The target is a TetR family transcriptional regulator from Brucella pseudogrignonensis, possibly just one domain of the protein. The site considered here combines a helical surface with the loop at the chain's N-terminus. The binder was a 116-residue nanobody, numbered sequentially rather than by an antibody scheme. Every structure and binding outcome below was computed, not measured.

Target sequence: MCSQPTGRNRGGIETCIRRAVDAGELVSTTNIRGLANLFHTFLMGIAFEARDGADGGDINEAVTALMQIWDRHMAT

Starting nanobody: EVQLQASGGGLVQAGGSLRLSCAASRSIAFILSEGWYRQAPGKQRELVASIILGYLPEYPDSVKGRFAISRDNAENTVYLQMNSLKPEDTAVYYCNTRTFRGRDFWGQGTQVTVSS

Folding the sequences together gives this model.
Amino acid sequence: MCSQPTGRNRGGIETCIRRAVDAGELVSTTNIRGLANLFHTFLMGIAFEARDGADGGDINEAVTALMQIWDRHMAT
Amino acid sequence: EVQLQASGGGLVQAGGSLRLSCAASRSIAFILSEGWYRQAPGKQRELVASIILGYLPEYPDSVKGRFAISRDNAENTVYLQMNSLKPEDTAVYYCNTRTFRGRDFWGQGTQVTVSS
């Protein structure tokens, strides 16, 4: 199961997604590199906002949208 | 079903230290934040420490420099090291994990009492 990204480690995110595809958690047609890049860029954005002391209360909608994209790739 | 178990509270004199632990019964996917909150009688629950995305700690000014949050990935456990404790730190302390899917998991409270 893809558990948690390490923030800046794009290769780790890609490996996690590949394992999820191999385990049947995500569909075999998943664009692994594309999804990994999306997650990596999104997580860098969250980390950037947190470091600048931005009010983190409004990122929930973006997190929800990200998880909807993940859900489109789930095998069930 | 994930359960969080908070422990490590107790009675300590002002200036002392305590270490709280929050153990998850299994790993939690897609963690957005992990944190500690406290609630004193007659007051609202307040954040005292969090880890965002597993590596970005955040503290309110009231505890900065005295409290430190950390995580042991191998044991699915989050710690709160509390140093230089003051009577004002007396409260029930709760741990929380929030996921990207909007789920909140809360531990049962552990009482911290700081005597003068």

The starting design, the first running best, could not be placed on the target with confidence. Edits always refer to the binder.

In our computational screen, trial 1, Phe30→Trp + Leu56→Gln + Arg101→Asn, was predicted to weaken binding. It enlarged an aromatic ring in CDR1, made a CDR2 position polar and removed a charge from CDR3. With no reliable pose before or after, contacts could not explain the result.

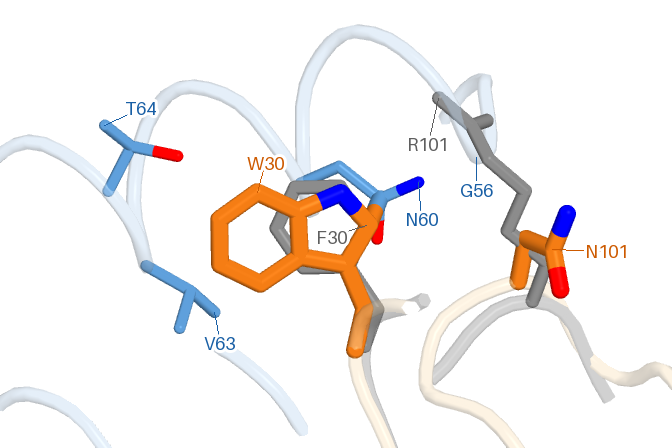
Phe30→Trp and Arg101→Asn near the target's Asn60, Val63 and Thr64, with the old binder laid onto the new pose, old side chains gray, new ones orange and target residues blue. These views use one predicted model apiece and draw its polar contacts as dashes; the text counts only contacts that most of the models share.

In trial 2, the Phe30→Ala + Leu32→Met variant's predicted affinity sank below the running best. Alanine removed a large hydrophobic ring from CDR1, and methionine added flexibility nearby, but the placement remained uncertain.

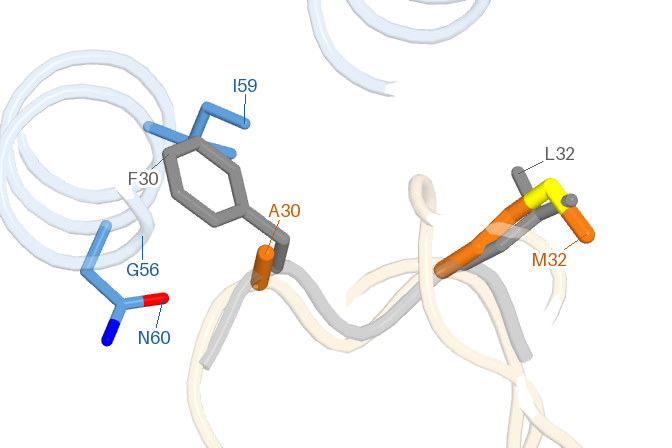
Phe30→Ala and Leu32→Met near the target's Gly56, Ile59 and Asn60, with the old binder overlaid on the new pose.

With Ala29→Gly + Phe100→Leu in trial 3, predicted binding went down. The edits trimmed one side chain in CDR1 and another in CDR3, and again no dependable interface emerged.

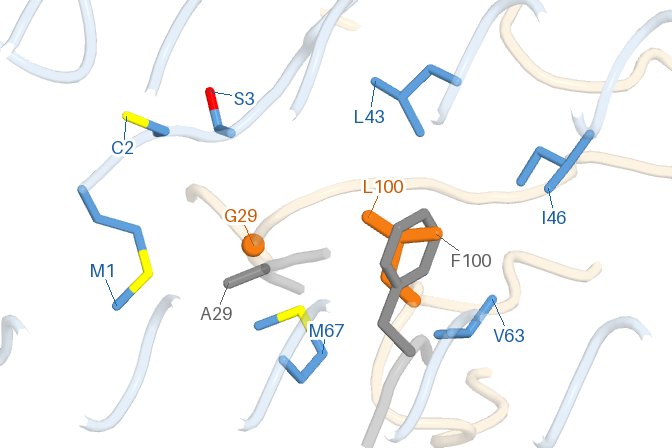
Phe100→Leu and Ala29→Gly with the target's Cys2, Ser3, Leu43, Val63 and Met67.

In trial 4, the modelled interaction between the target and the Tyr55→Phe + Phe100→Asn + Arg101→Glu variant suffered. CDR2 lost a hydroxyl, while CDR3 traded a ring for an amide and had a charge reversed. No trustworthy pose showed which change mattered.

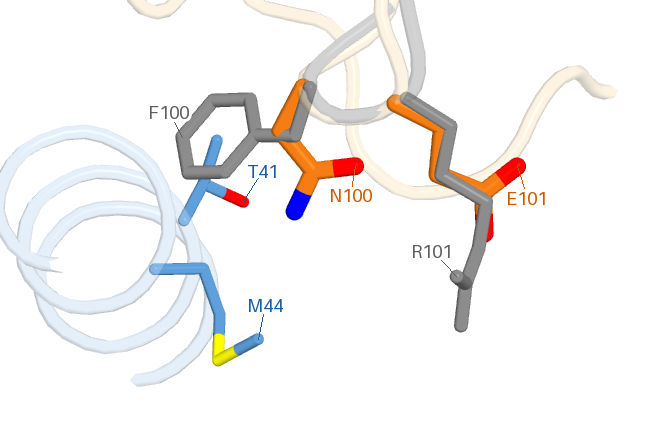
Phe100→Asn and Arg101→Glu near the target's Thr41 and Met44, with the old binder overlaid on the new pose.

With Leu56→Gly + Pro57→Thr + Thr99→Asp in trial 5, the binder's computed affinity stayed about where it was. Loosening the CDR2 backbone and adding an acid to CDR3 left the pose unresolved, and the starting design remained the running best.

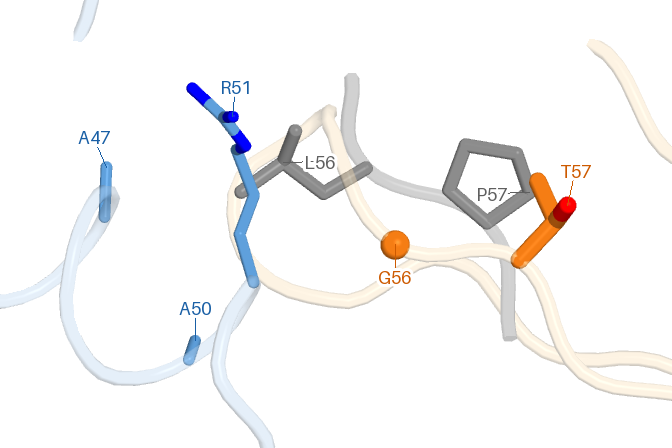
Leu56→Gly and Pro57→Thr with the target's Ala47, Ala50 and Arg51.

In trial 6, Phe30→Met + Leu53→Ile + Arg101→Lys was predicted to weaken binding. These edits, one in each CDR, preserved hydrophobicity or charge while altering shape. There were still no reliable contacts to interpret.

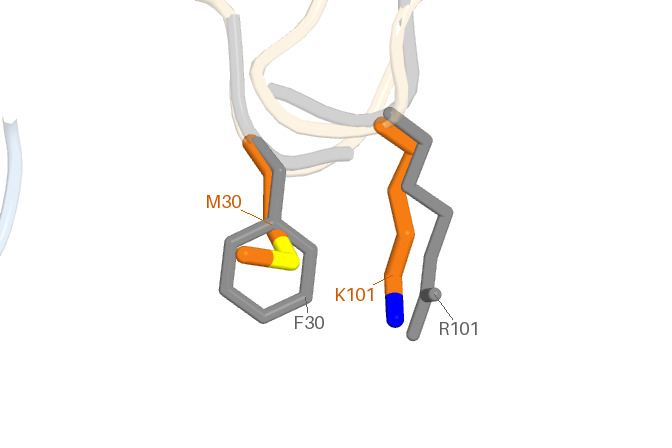
Phe30→Met and Arg101→Lys, with the old binder overlaid on the new pose and no target residue near enough to draw.

In trial 7, the Ala29→Gly + Tyr55→Thr + Phe100→Val variant's expected affinity fell below the running best. Two aromatic rings gave way to small, branched side chains, without settling where the nanobody sat.

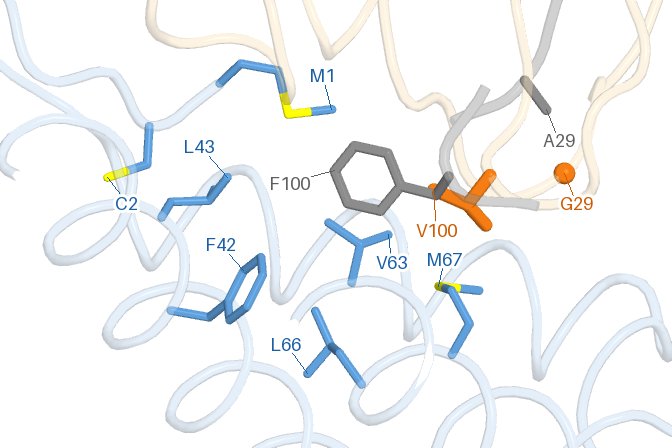
Phe100→Val and Ala29→Gly with the target's Cys2, Phe42, Leu43, Val63 and Met67.

With Ile28→Thr + Ala29→Gly + Glu34→Arg in trial 8, modelled binding went down. CDR1 became less hydrophobic and more positive, but the pose was too uncertain to suggest a cause.

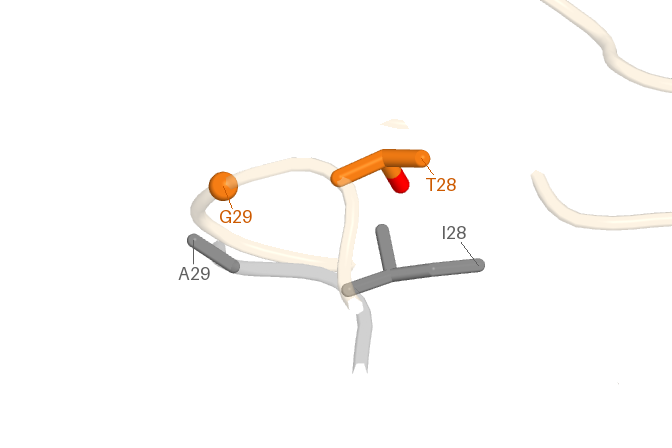
Ala29→Gly and Ile28→Thr, with the old binder overlaid on the new pose and no target residue near enough to draw.

In trial 9, the predicted interaction between the target and the Tyr55→Gly + Phe100→Leu + Gly102→Leu variant benefited. A confident pose appeared, and this became the running best. In CDR3, Leu100 rested against the target's Thr6, Leu43, Val63 and Met67, and Leu102 against Asn60 and Val63. In CDR2, Gly55 only grazed the target's Arg8.

Leucines suit such a largely nonpolar patch because they can shield it from water. Leu100 had not been enough in trial 3, so it may have needed the second leucine or the removal of Tyr55.

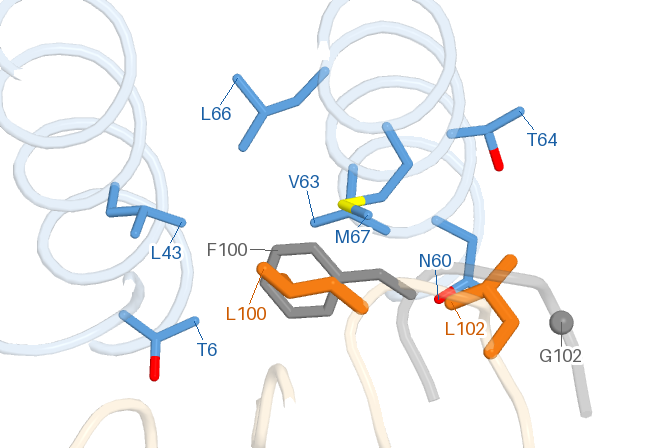
Phe100→Leu and Gly102→Leu with the target's Thr6, Leu43, Asn60, Val63 and Met67.

With Ala29→Gly + Gly54→Asp in trial 10, the binder's predicted affinity rose, and both edits were carried forward. In CDR1, Ala29 had leaned on the target's Ser3, whereas Gly29 only brushed Cys2 and Ser3. In CDR2, Gly54 had grazed the target's Arg8, and Asp54 lightly touched Gly7, Arg8, Ala47 and Arg51. Meanwhile the binder's Phe30 left the target's Met67 for Cys16 and Phe39.

An acid near two arginines is electrostatically reasonable, and glycine may have let CDR1 reseat its ring, but the two effects could not be separated.

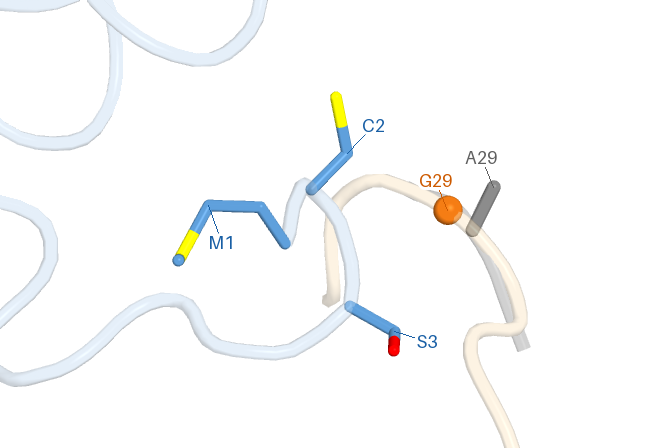
Ala29→Gly beside the target's Met1, Cys2 and Ser3.

In trial 11, Leu53→Pro + Leu56→Asp + Thr99→Asp was predicted to weaken binding sharply. In CDR2, Leu53 had covered the target's Leu43, Ile46 and Ala47, but Pro53 lay against Arg8 instead. Asp56 turned leucine's packing against the target's Arg51 into a salt bridge, and position 99 made no lasting contact as either residue. The binder's Ile52 shifted from the target's Ala50 to Ile46. The new charge pair apparently could not make up for the disturbed hydrophobic packing.

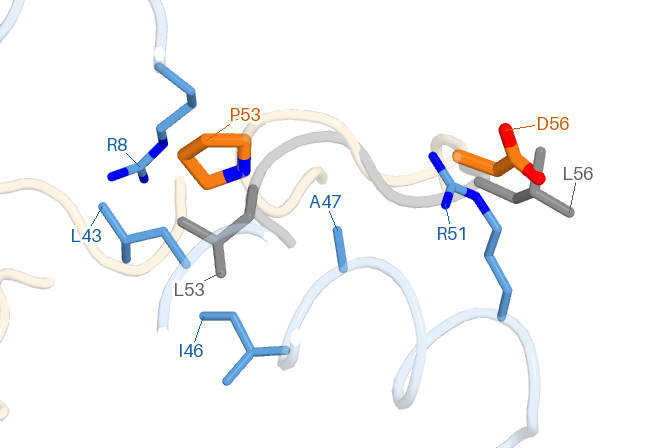
Leu53→Pro and Leu56→Asp with the target's Arg8, Leu43, Ile46, Ala47 and Arg51.

In trial 12, the Glu34→Thr + Leu56→Phe + Leu100→Pro variant's computed affinity sank far below the running best. The nanobody adopted a different pose. Thr34 lost the salt bridge that Glu34 had made with the target's Arg8, and Phe56 lay on Gly7, Arg8 and Asn9 rather than Arg51. Pro100 met the target's Trp70 and Met74, abandoning Leu43, Val63 and Met67. Losing a charge pair and a hydrophobic anchor together plausibly dislodged the binder.

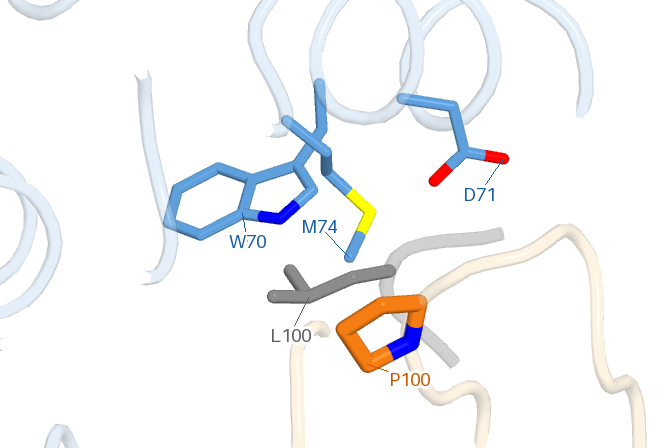
Leu100→Pro near the target's Trp70, Asp71 and Met74, with the old binder overlaid on the new pose.

With Ile52→Gly + Leu53→Pro + Thr99→Asp in trial 13, predicted binding went up, and this became the running best. Gly52 gave up isoleucine's contact with the target's Ala50. Pro53 kept the packing on Leu43, Ile46 and Ala47 and added a hydrogen bond between its backbone and that of the target's Gly7. The binder's Asp54 now settled against Met44 and Ala47 and formed a salt bridge with Arg51. Asp99 made no stable contact.

Trial 11 had shared two of these edits, so the difference lay in introducing Gly52, keeping Leu56, or both. A flexible glycine may have allowed the rigid proline beside it to sit on the helix.

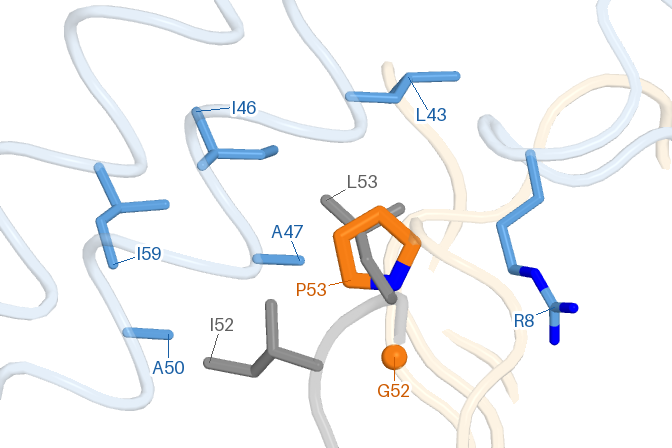
Leu53→Pro and Ile52→Gly with the target's Arg8, Leu43, Ile46, Ala47 and Ala50.

In trial 14, the modelled interaction between the target and the Gly29→Tyr + Phe30→Trp + Asp54→Glu variant suffered badly. Gly29 had just grazed the target's Gln4, whereas Tyr29 packed against Met1, Cys2 and Trp70. Trp30 retained phenylalanine's contacts with Pro5, Ile13, Phe39 and Trp70 and added Met67, while Glu54 kept aspartate's partners. However, the binder's Leu32 lost the target's Val63, and Pro53 lost its hydrogen bond. The larger side chains may have gained local contact at the expense of the overall fit.

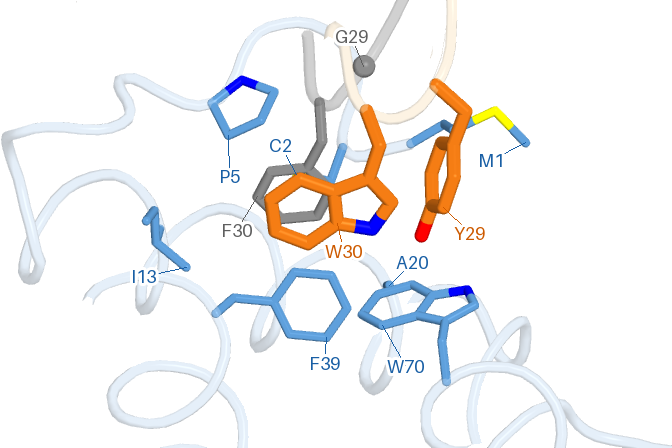
Phe30→Trp and Gly29→Tyr with the target's Met1, Cys2, Pro5, Ile13, Phe39 and Trp70.

With Phe30→Tyr + Leu32→Met in trial 15, the binder's expected affinity fell steeply. Phe30 had nestled among the target's Pro5, Ile13, Phe39 and Trp70, with Leu32 on Val63, but the variant could no longer be placed confidently. Burying a hydroxyl in such a nonpolar pocket could be costly, although the methionine may also have contributed.

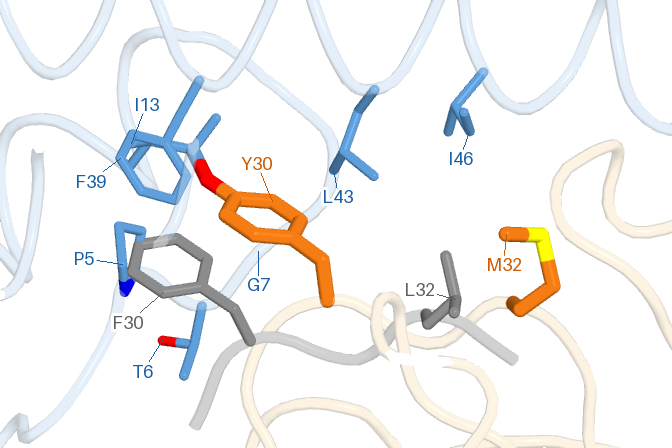
Phe30→Tyr and Leu32→Met with the target's Pro5, Ile13, Phe39 and Leu43.

In trial 16, Pro53→Tyr + Asp54→Asn + Arg101→Tyr was predicted to weaken binding greatly. Tyr53 made new contacts, including hydrogen bonds to the target's His40 and the Asn9 backbone, but lost Gly7, Ile46 and Ala47. Asn54 kept its packing without the salt bridge to the target's Arg51, and Tyr101 replaced a salt bridge to Asp71 with packing and a hydrogen bond.

Elsewhere, the binder's Glu58 also lost Arg51. Its Glu34 paired with the target's Arg8, but its framework Arg71 came close to that same positive charge. The poorer overall charge matching probably outweighed the new hydrogen bonds.

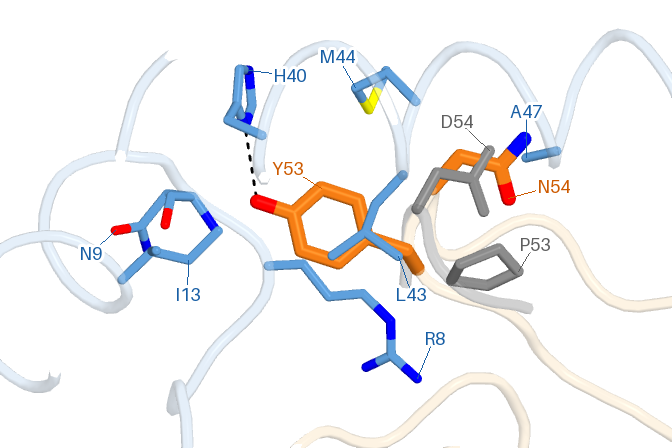
Pro53→Tyr and Asp54→Asn with the target's Arg8, Asn9, His40, Met44 and Ala47.

In trial 17, the Gly52→Ser + Leu56→Ser + Pro57→Thr variant's predicted affinity dropped far below the running best. Ser52 touched the target's Ala47, where glycine had made no steady contact. Ser56 gave up leucine's packing on Arg8 and hydrogen-bonded to Arg51, while the binder's Glu58 lost its salt bridge to that arginine. Position 57 stayed clear of the target, though removing its proline may have loosened CDR2. The new contacts seem to have been a poor exchange for those lost.

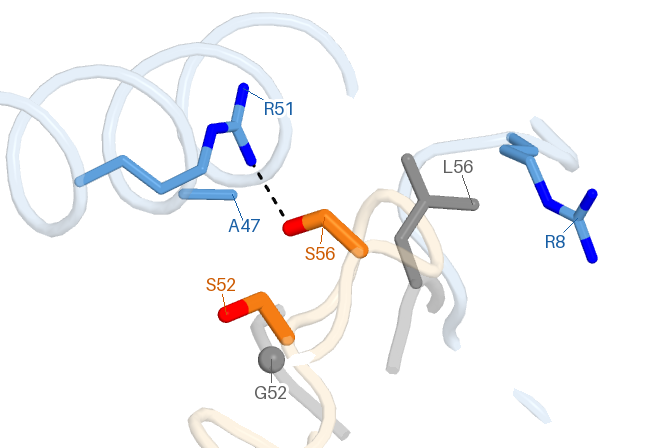
Leu56→Ser and Gly52→Ser with the target's Arg8, Ala47 and Arg51.

The best design overall came from trial 13 and carried Ala29→Gly + Ile52→Gly + Leu53→Pro + Gly54→Asp + Tyr55→Gly + Thr99→Asp + Phe100→Leu + Gly102→Leu. It had a confident modelled interface and was predicted to bind far better than the starting nanobody.

Final sequence: EVQLQASGGGLVQAGGSLRLSCAASRSIGFILSEGWYRQAPGKQRELVASIGPDGLPEYPDSVKGRFAISRDNAENTVYLQMNSLKPEDTAVYYCNTRDLRLRDFWGQGTQVTVSS

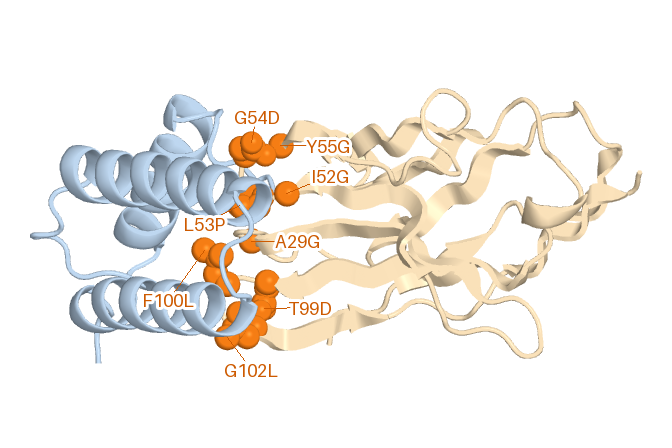
The whole final complex, with the target pale blue, the binder pale orange and side chains that differ from the start as orange spheres.

For this target, the predictions favored a close-fitting hydrophobic core supplied by all three CDRs. In CDR1, that meant a plain aromatic ring at Phe30, among the target's Pro5, Ile13, Phe39 and Trp70, with Leu32 on Val63. In CDR2, it meant a compact Pro53 on Leu43, Ile46 and Ala47, accompanied by Gly52, with Leu56 against Arg8. In CDR3, it meant aliphatic side chains: Leu100 on Phe39, Leu43, Val63 and Met67, and Leu102 on Asn60 and Val63.

Around that core they favored complementary charges, with the binder's Asp54 and Glu58 facing the target's Arg51, and its Arg101 facing Asp71. The target's N-terminal loop was held by hydrogen bonds from the binder's Ser27 to Cys2, Pro53 to Gly7 and Arg71 to Gln4.

They disfavored designs that crowded positions 29, 30 or 53 with larger rings, replaced Leu56 or Leu100 once the pose had formed, or traded salt bridges for neutral contacts. Because every trial combined edits, these preferences are inferences about groups of changes rather than proven effects of single residues.